The target is the CBM39 domain of the beta-1,3-glucan-binding protein from Hyphantria cunea: YQVPQVTVQALKPRGFKASIPDSPSVSLFVFQGNINRAISKSDIGTISGEILKAKDGRWTFEDPNVELKVGDVVNYYVVVVSNRGGYIKDNLSFTVSALED

The starting binder is a nanobody (VHH) of 124 residues: EVQLVESGGGLVQPGGSLTLSCAASGFDSDRVFRAWYRQAPGKKRELVAGIIGEVITFYMDSVKGRFTISRDNAKNSVYLQMNSLRAEDTAVYYCATFSIVDDDDPDAKVEPLWGQGTLVTVSS

A model of the two together, with the target as the first chain:
Amino acid sequence: YQVPQVTVQALKPRGFKASIPDSPSVSLFVFQGNINRAISKSDIGTISGEILKAKDGRWTFEDPNVELKVGDVVNYYVVVVSNRGGYIKDNLSFTVSALED
Amino acid sequence: EVQLVESGGGLVQPGGSLTLSCAASGFDSDRVFRAWYRQAPGKKRELVAGIIGEVITFYMDSVKGRFTISRDNAKNSVYLQMNSLRAEDTAVYYCATFSIVDDDDPDAKVEPLWGQGTLVTVSS
């Protein structure tokens, strides 16, 4: 199993979403990120959450209160737990180029 | 040889409390996912609560506020404090340990370790 590409969105007037496609074997999706600051695999980020249930074919983390502006960088890692084990994908970054509705 | 041993199951009345324990023999690692799963008769095994490292804890919605997972690294053990138990919590509870590996490691082999299960019955 490899962690799918993470879809990340900065929202207006505020908000943040990160998601991956559902897979039958997945039971947990974890997102941990920092704004304009590094993050390591042992850290809790200022943008943080855990999703135990897929919805509409995706595992989606949302934080409606996160404020992002164009030029911000979200440094993050994700953990996906499947029936085969836990898989981490780290050293990811997202640069906000636009805010979405 | 690494083994997981659950204990603390039993019969309890609705509204009661139990503490489940899971001791792991043989190793300790800070990159493990430790969890409790449960399986009621005729149902699929479901994730109840888990802990990654020492700080990331999570719970299924139906047990939030009632169950607390904790970890004792010195004893290589994980605990599930179950309060305000309900009949629908009746199940065999399994302790599990999953290694967390980088998804781009071509040599990574992960197989979960499972305990034998401990029965929790919530009945008047």

The site consists mostly of beta strands. The binder's CDR3 loop runs alongside one of them, with Ser99, Val101 and Asp103 making backbone hydrogen bonds to target Gly86 and Ile88. Nearby, binder Phe98 rests against target Val81 and Gly85, and binder Asp102 forms a salt bridge with target Lys41. Phe33 in CDR1 covers target Leu28 and Val81, while CDR2 meets target Leu28, Ile44, Glu50 and Leu52.

Numbering is sequential along each chain and follows no antibody scheme; residues belong to the binder unless marked as the target's. All structures and outcomes here are computed predictions, not measurements. Each trial modifies the incumbent, the best design so far, and is compared with it.

## Trial 1: F58V+V110P

F58V+V110P is predicted to boost binding greatly, and the variant becomes the incumbent. In CDR2, Val58 keeps the phenylalanine's contacts with target Leu28 and Glu50 but gives up target Leu52. In CDR3, Pro110 lies against target Gly85 and Tyr87, as valine did. Framework Tyr37 now reaches target Ser27. A smaller residue at 58 may let the surfaces settle together, and proline may stiffen the loop, but their contributions cannot be separated.

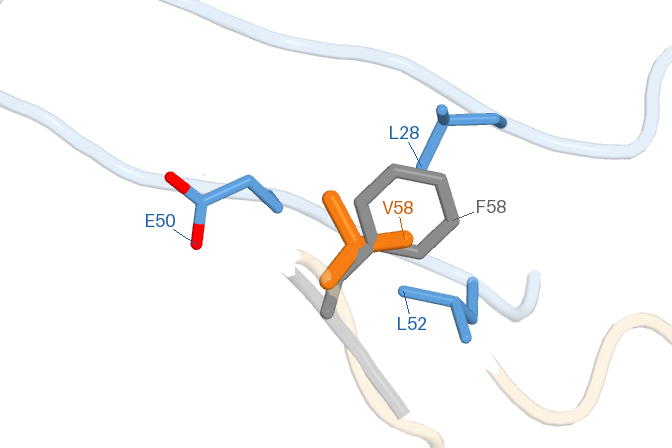
F58V beside target Leu28, Glu50 and Leu52, with the old side chain gray, the new one orange and target residues blue. Dashes in these pictures mark polar contacts in a single prediction; the text goes by what most predictions agree on, which may be fewer bonds.

## Trial 2: S29G+F98T

With S29G+F98T, predicted binding is essentially unchanged, so the incumbent stays. Position 29 in CDR1 has no lasting contact with the target as either serine or glycine. Thr98 only grazes target Val81, Gly85 and Gly86, whereas phenylalanine sat firmly against the first two. The aromatic ring therefore seems dispensable.

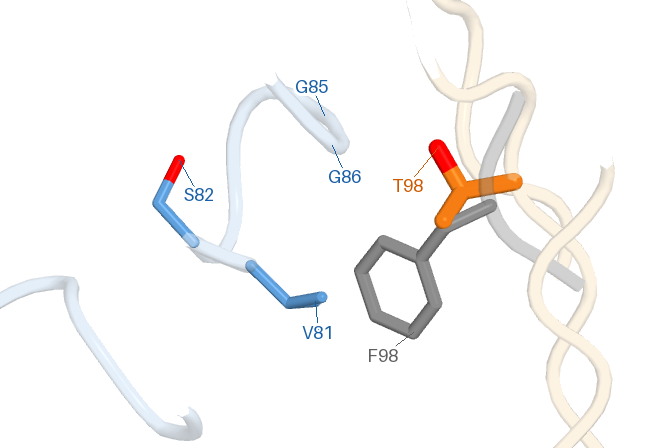
F98T with target Val81, Ser82, Gly85 and Gly86.

## Trial 3: E54D+F98T

E54D+F98T leaves the modelled interaction about as strong as before and is not kept. Neither acidic residue at CDR2 position 54 engages the target steadily. Thr98 holds on to target Gly85 but loses target Val81, while binder Arg31 gains a hydrogen bond to the backbone of target Lys41. Threonine at 98 again appears tolerable.

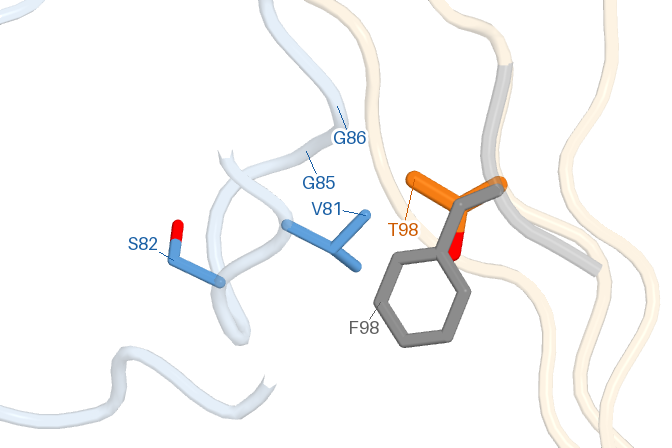
Target Val81, Ser82, Gly85 and Gly86 around the F98T replacement.

## Trial 4: F33T+P110E

After F33T+P110E, predicted binding is about the same, and the incumbent remains. Thr33 loses the ring's contacts with target Leu28 and Val81, and Glu110 loses proline's with target Gly85 and Tyr87. CDR2 meanwhile finds new contacts with target Leu28, Val30 and Ser42, which may compensate through a shift in the pose.

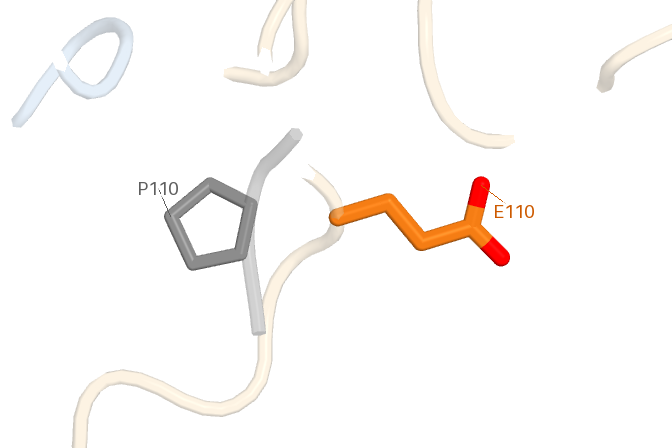
P110E with the old binder laid onto the new pose, where no target residue is near enough to draw.

## Trial 5: D103V+P112W

D103V+P112W makes no appreciable difference to predicted binding and is set aside. Val103 cannot make the aspartate's hydrogen bond to the backbone of target Val3, but it keeps the same neighbours and the backbone bond to target Ile88. Trp112 leans on target Arg84 just as proline did, so its extra bulk finds no new partner.

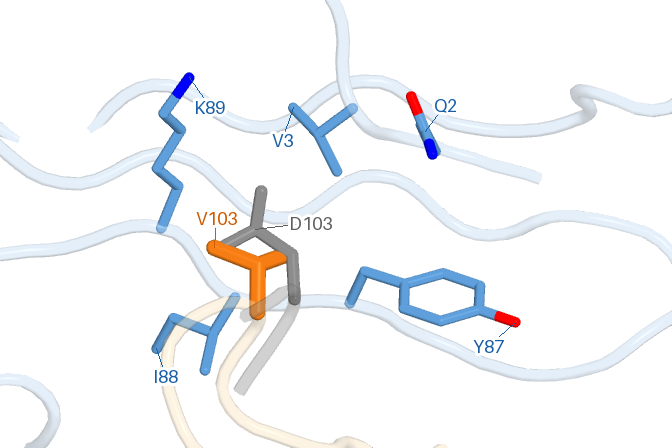
D103V among target Gln2, Val3, Tyr87, Ile88 and Lys89.

## Trial 6: V58Y+P110E

With V58Y+P110E, the modelled interaction gets far weaker, and both replacements are dropped. Tyr58 still touches target Glu50 but trades target Leu28 for Val30. Glu110 loses target Tyr87 and only brushes target Arg84 and Gly85. Since P110E is tolerated in trial 4, suspicion falls on the bulky tyrosine, although neither trial tests a replacement alone.

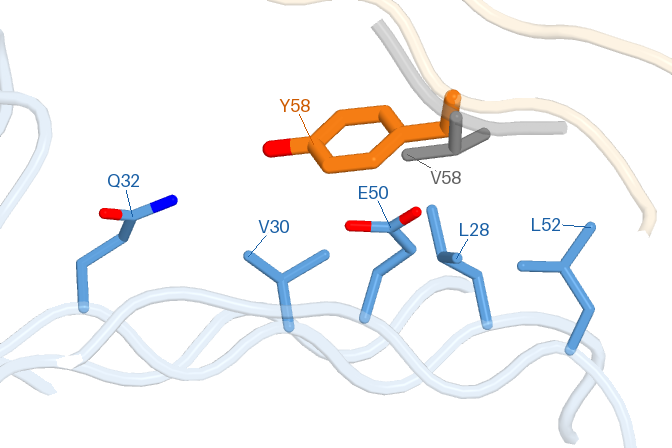
V58Y with target Leu28, Val30, Gln32, Glu50 and Leu52.

## Trial 7: R31M+V58R

R31M+V58R is predicted to diminish binding sharply, so the incumbent stands. Before the change, Arg31 sits near the like charge of target Lys41, and Val58 touches target Leu28 and Glu50. The variant cannot be placed reliably on the target, leaving no new contacts to interpret. A long, charged arginine plausibly fits poorly against target Leu28, even with a glutamate nearby, but Met31 may also contribute.

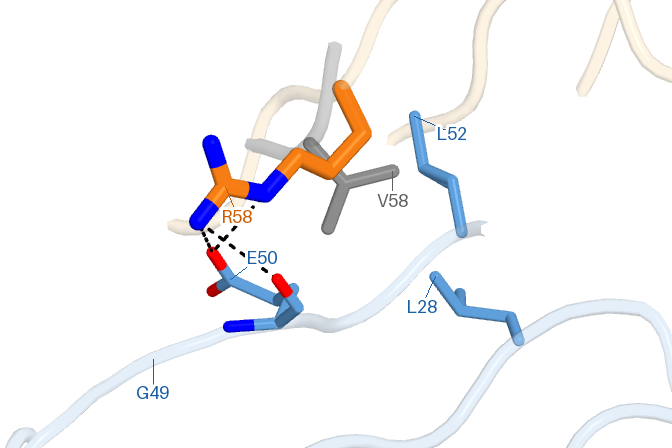
V58R near target Leu28, Gly49, Glu50 and Leu52.

## Trial 8: I100H+D102I

Under I100H+D102I, predicted binding is greatly reduced, and the pair is discarded. In the incumbent, Ile100 lies against target Gly86 and Ile88, while Asp102 touches target Ile88 and pairs with target Lys41. The variant's position is too uncertain to read contacts from. Placing a polar ring in a hydrophobic contact, removing the salt bridge, or both could unsettle this stretch of CDR3.

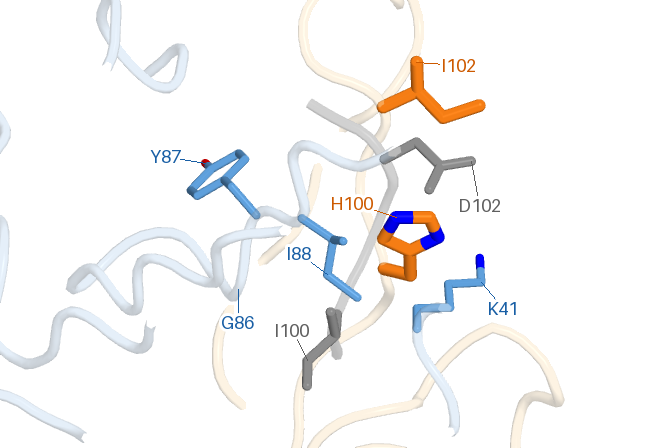
I100H+D102I alongside target Lys41, Gly86, Tyr87 and Ile88.

## Trial 9: T57K+P110Y

T57K+P110Y leaves predicted binding roughly level and is not carried forward. Lys57 in CDR2 only skims target Glu50, like the threonine before it, so opposite charges yield no salt bridge here. Tyr110 exchanges proline's contacts with target Gly85 and Tyr87 for a faint touch on target Arg84. Position 110 appears to accept quite different side chains.

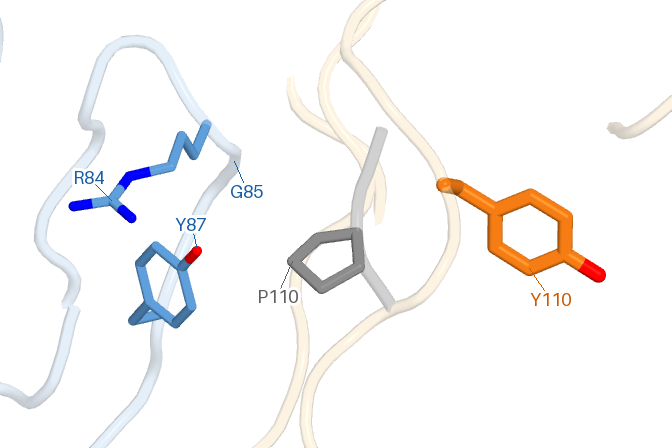
P110Y with target Arg84, Gly85 and Tyr87.

## Trial 10: V55F+F98H

V55F+F98H makes the modelled interaction weaker, and the incumbent is retained. Phe55 meets target Ile44 as valine did, and His98 keeps the phenylalanine's contacts with target Val81 and Gly85. Framework contacts shift, with Leu47 moving from target Leu28 to Ser27. The contacts offer no clear explanation, though histidine may be too polar for its patch or phenylalanine too large at 55.

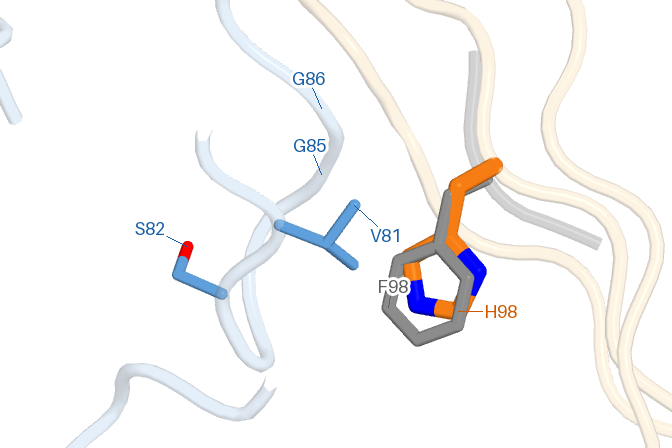
F98H next to target Val81, Ser82, Gly85 and Gly86.

## Trial 11: R31Y+D103S

With R31Y+D103S, predicted binding is improved, giving a new incumbent. Arg31 held a positive charge near target Lys41; Tyr31 instead hydrogen-bonds to that lysine's backbone and rests against both it and target Ile88. Ser103 preserves the aspartate's hydrogen bonds to target Val3 and Ile88 but loses contact with target Tyr87 and Lys89.

Exchanging repulsion for close contact at 31 is the likelier source of the gain, though it is not isolated. The salt bridge from Asp102 to target Lys41 disappears, so this design evidently does not depend on it.

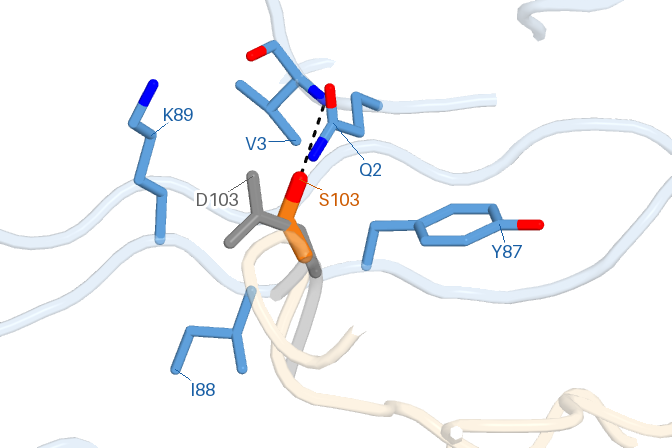
D103S among target Gln2, Val3, Tyr87, Ile88 and Lys89.

## Trial 12: F33L+P112S

F33L+P112S has little effect on predicted binding, and neither replacement is kept. Leu33 still reaches target Val81 but not target Leu28. Ser112 gives up proline's contact with target Arg84 and hydrogen-bonds to the backbone of target Asn83, while Ile52 loses target Val30 and Val79. The gains and losses may simply cancel.

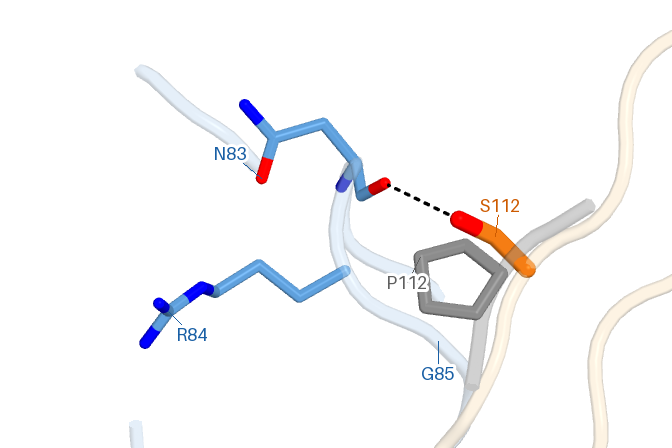
P112S beside target Asn83, Arg84 and Gly85.

## Trial 13: E111Y+P112A

With E111Y+P112A, the modelled interaction gets stronger, and this variant takes over as incumbent. Glu111 had no stable partner on the target, and Tyr111 only lightly touches target Arg84 and Gly85. Ala112 retains proline's contact with target Arg84. These small differences do not explain the gain; removing a proline may let the end of CDR3 adopt a more comfortable shape.

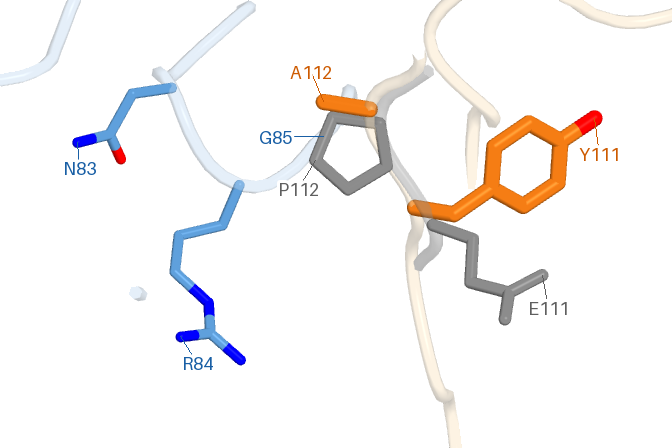
E111Y+P112A with target Asn83, Arg84 and Gly85.

## Trial 14: V101F

V101F leaves predicted binding effectively unchanged, so valine stays. Phe101 maintains the backbone hydrogen bonds to target Gly86 and Ile88 but loses valine's contact with target Tyr87. This suggests that the main chain matters more here than the side chain, as is plausible where strands pair edge to edge.

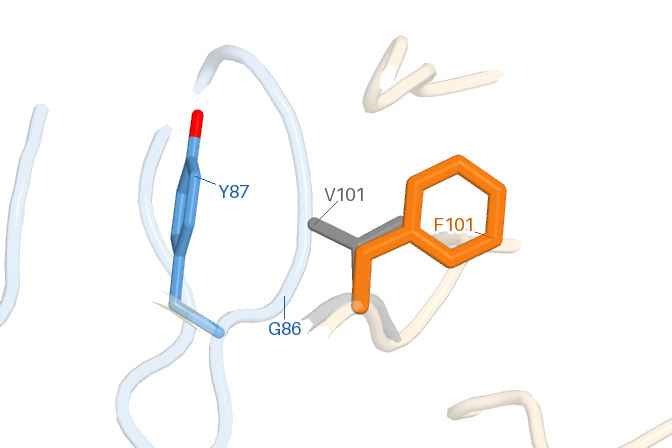
V101F beside target Gly86 and Tyr87.

## Trial 15: F98I

F98I is predicted to boost binding slightly and joins the incumbent. Ile98 touches target Val81 and Gly85, as phenylalanine did. Around it, Ile100 regains target Tyr87, Pro110 regains target Gly85, and framework Trp114 hydrogen-bonds to the backbone of target Asn83. Because the replacement is made alone, the small gain belongs to it. Isoleucine may let its neighbours approach more closely than a ring does while offering more hydrophobic surface than threonine.

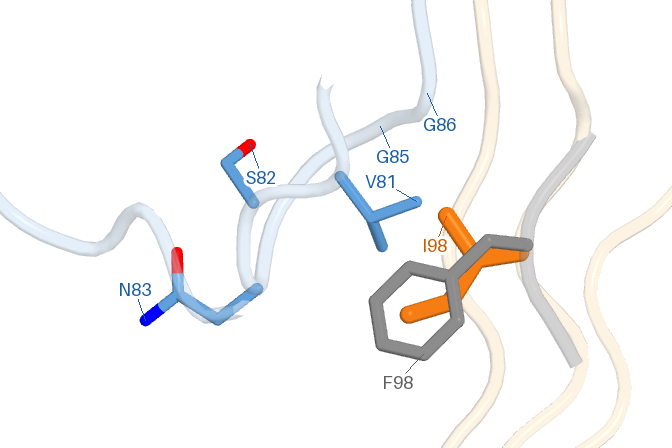
F98I with target Val81, Ser82, Asn83, Gly85 and Gly86.

## Trial 16: S103A

After S103A, the modelled interaction is about equally strong, and serine is retained. Alanine lacks the hydroxyl that bonded to the backbone of target Val3, but it still touches that residue, adds target Lys89 and keeps the backbone bond to target Ile88. Tyr31 also loses its hydrogen bond to target Lys41, so neither lost bond seems essential.

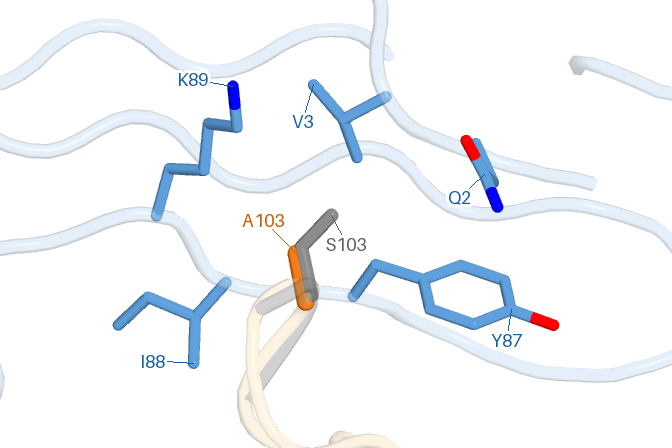
S103A among target Gln2, Val3, Tyr87, Ile88 and Lys89.

## Trial 17: F33L+S103A

F33L+S103A keeps predicted binding near that of the incumbent, which stays in place. This time Leu33 reproduces the ring's contacts with both target Leu28 and Val81. Ala103 again trades a hydrogen bond to target Val3 for contact with target Lys89. Tyr31 no longer nestles against target Lys41 and Ile88, a loss perhaps offset by gains such as Val58 reaching target Leu52.

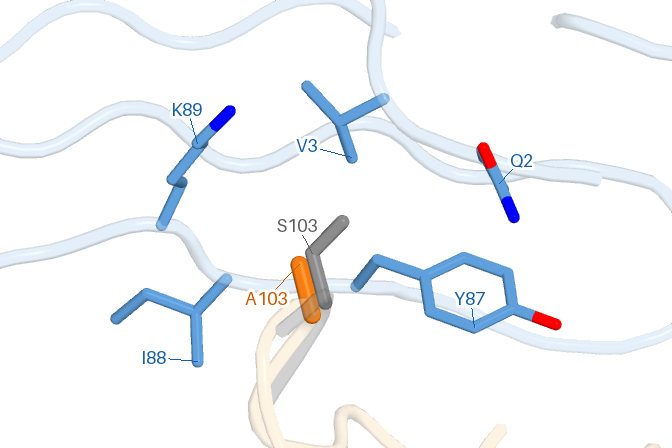
Target Gln2, Val3, Tyr87, Ile88 and Lys89 around S103A.

## Trial 18: T57K+S103A

With T57K+S103A, predicted binding is much the same, and the pair is not adopted. Lys57, like threonine, makes only glancing contact with target Glu50. Ala103 loses serine's hydrogen bond to target Val3 while preserving the backbone pairing with target Ile88. Both replacements behave as they do in earlier trials.

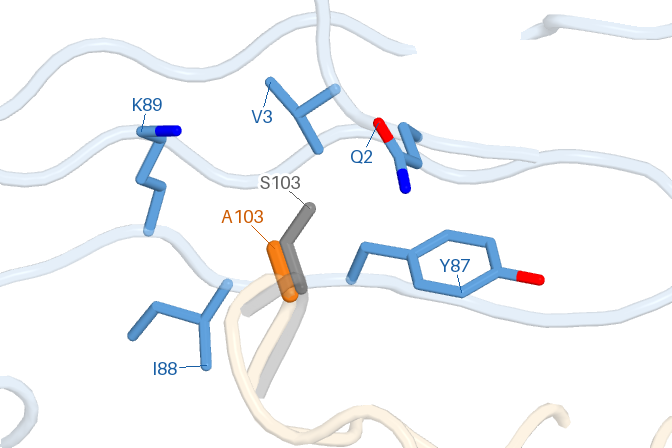
S103A shown with target Gln2, Val3, Tyr87, Ile88 and Lys89.

## The best design and what the target favors

The best design overall is the incumbent from trial 15, carrying R31Y+F58V+F98I+D103S+V110P+E111Y+P112A. Its predicted binding is far stronger than that of the start, and its interface is modelled with confidence.

Its sequence is: EVQLVESGGGLVQPGGSLTLSCAASGFDSDYVFRAWYRQAPGKKRELVAGIIGEVITVYMDSVKGRFTISRDNAKNSVYLQMNSLRAEDTAVYYCATISIVDSDDPDAKPYALWGQGTLVTVSS

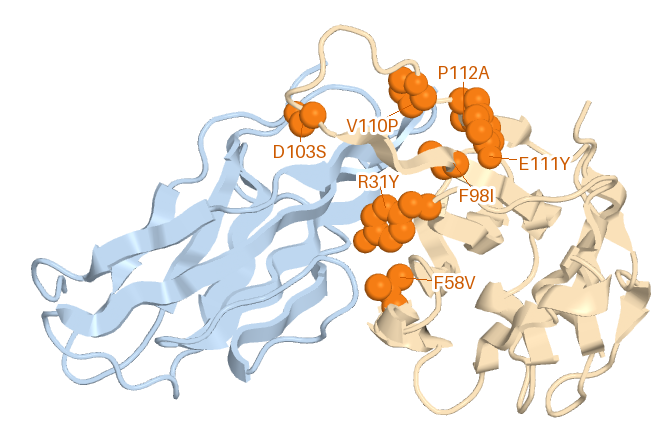
The whole final complex, with the target pale blue, the binder pale orange and side chains that differ from the start as orange spheres.

The predictions favor a binder whose CDR3 backbone, at positions 99, 101 and 103, pairs with target Gly86 and Ile88. Side chains at 101 and 103 can vary while that pairing holds. Beside it, the favored design has branched hydrophobic residues: Ile98 against target Val81 and Gly85, and Ile100 against target Val79, Tyr87 and Ile88.

Over target Leu28 and Glu50, the predictions favor a compact, nonpolar valine at 58, and near target Lys41 an uncharged tyrosine at 31. Tyr111 with Ala112 suits the region around target Arg84. These preferences come from paired replacements, so individual credit remains uncertain. Positions 33, 57 and 110 appear more permissive.

The changes to avoid, on the same paired evidence, are a large aromatic residue or arginine at 58, histidine at 100 together with isoleucine at 102, and histidine at 98 together with phenylalanine at 55. Overall, the predictions favor intact backbone pairing and well-sized hydrophobic side chains over added bulk or any particular side-chain hydrogen bond or salt bridge.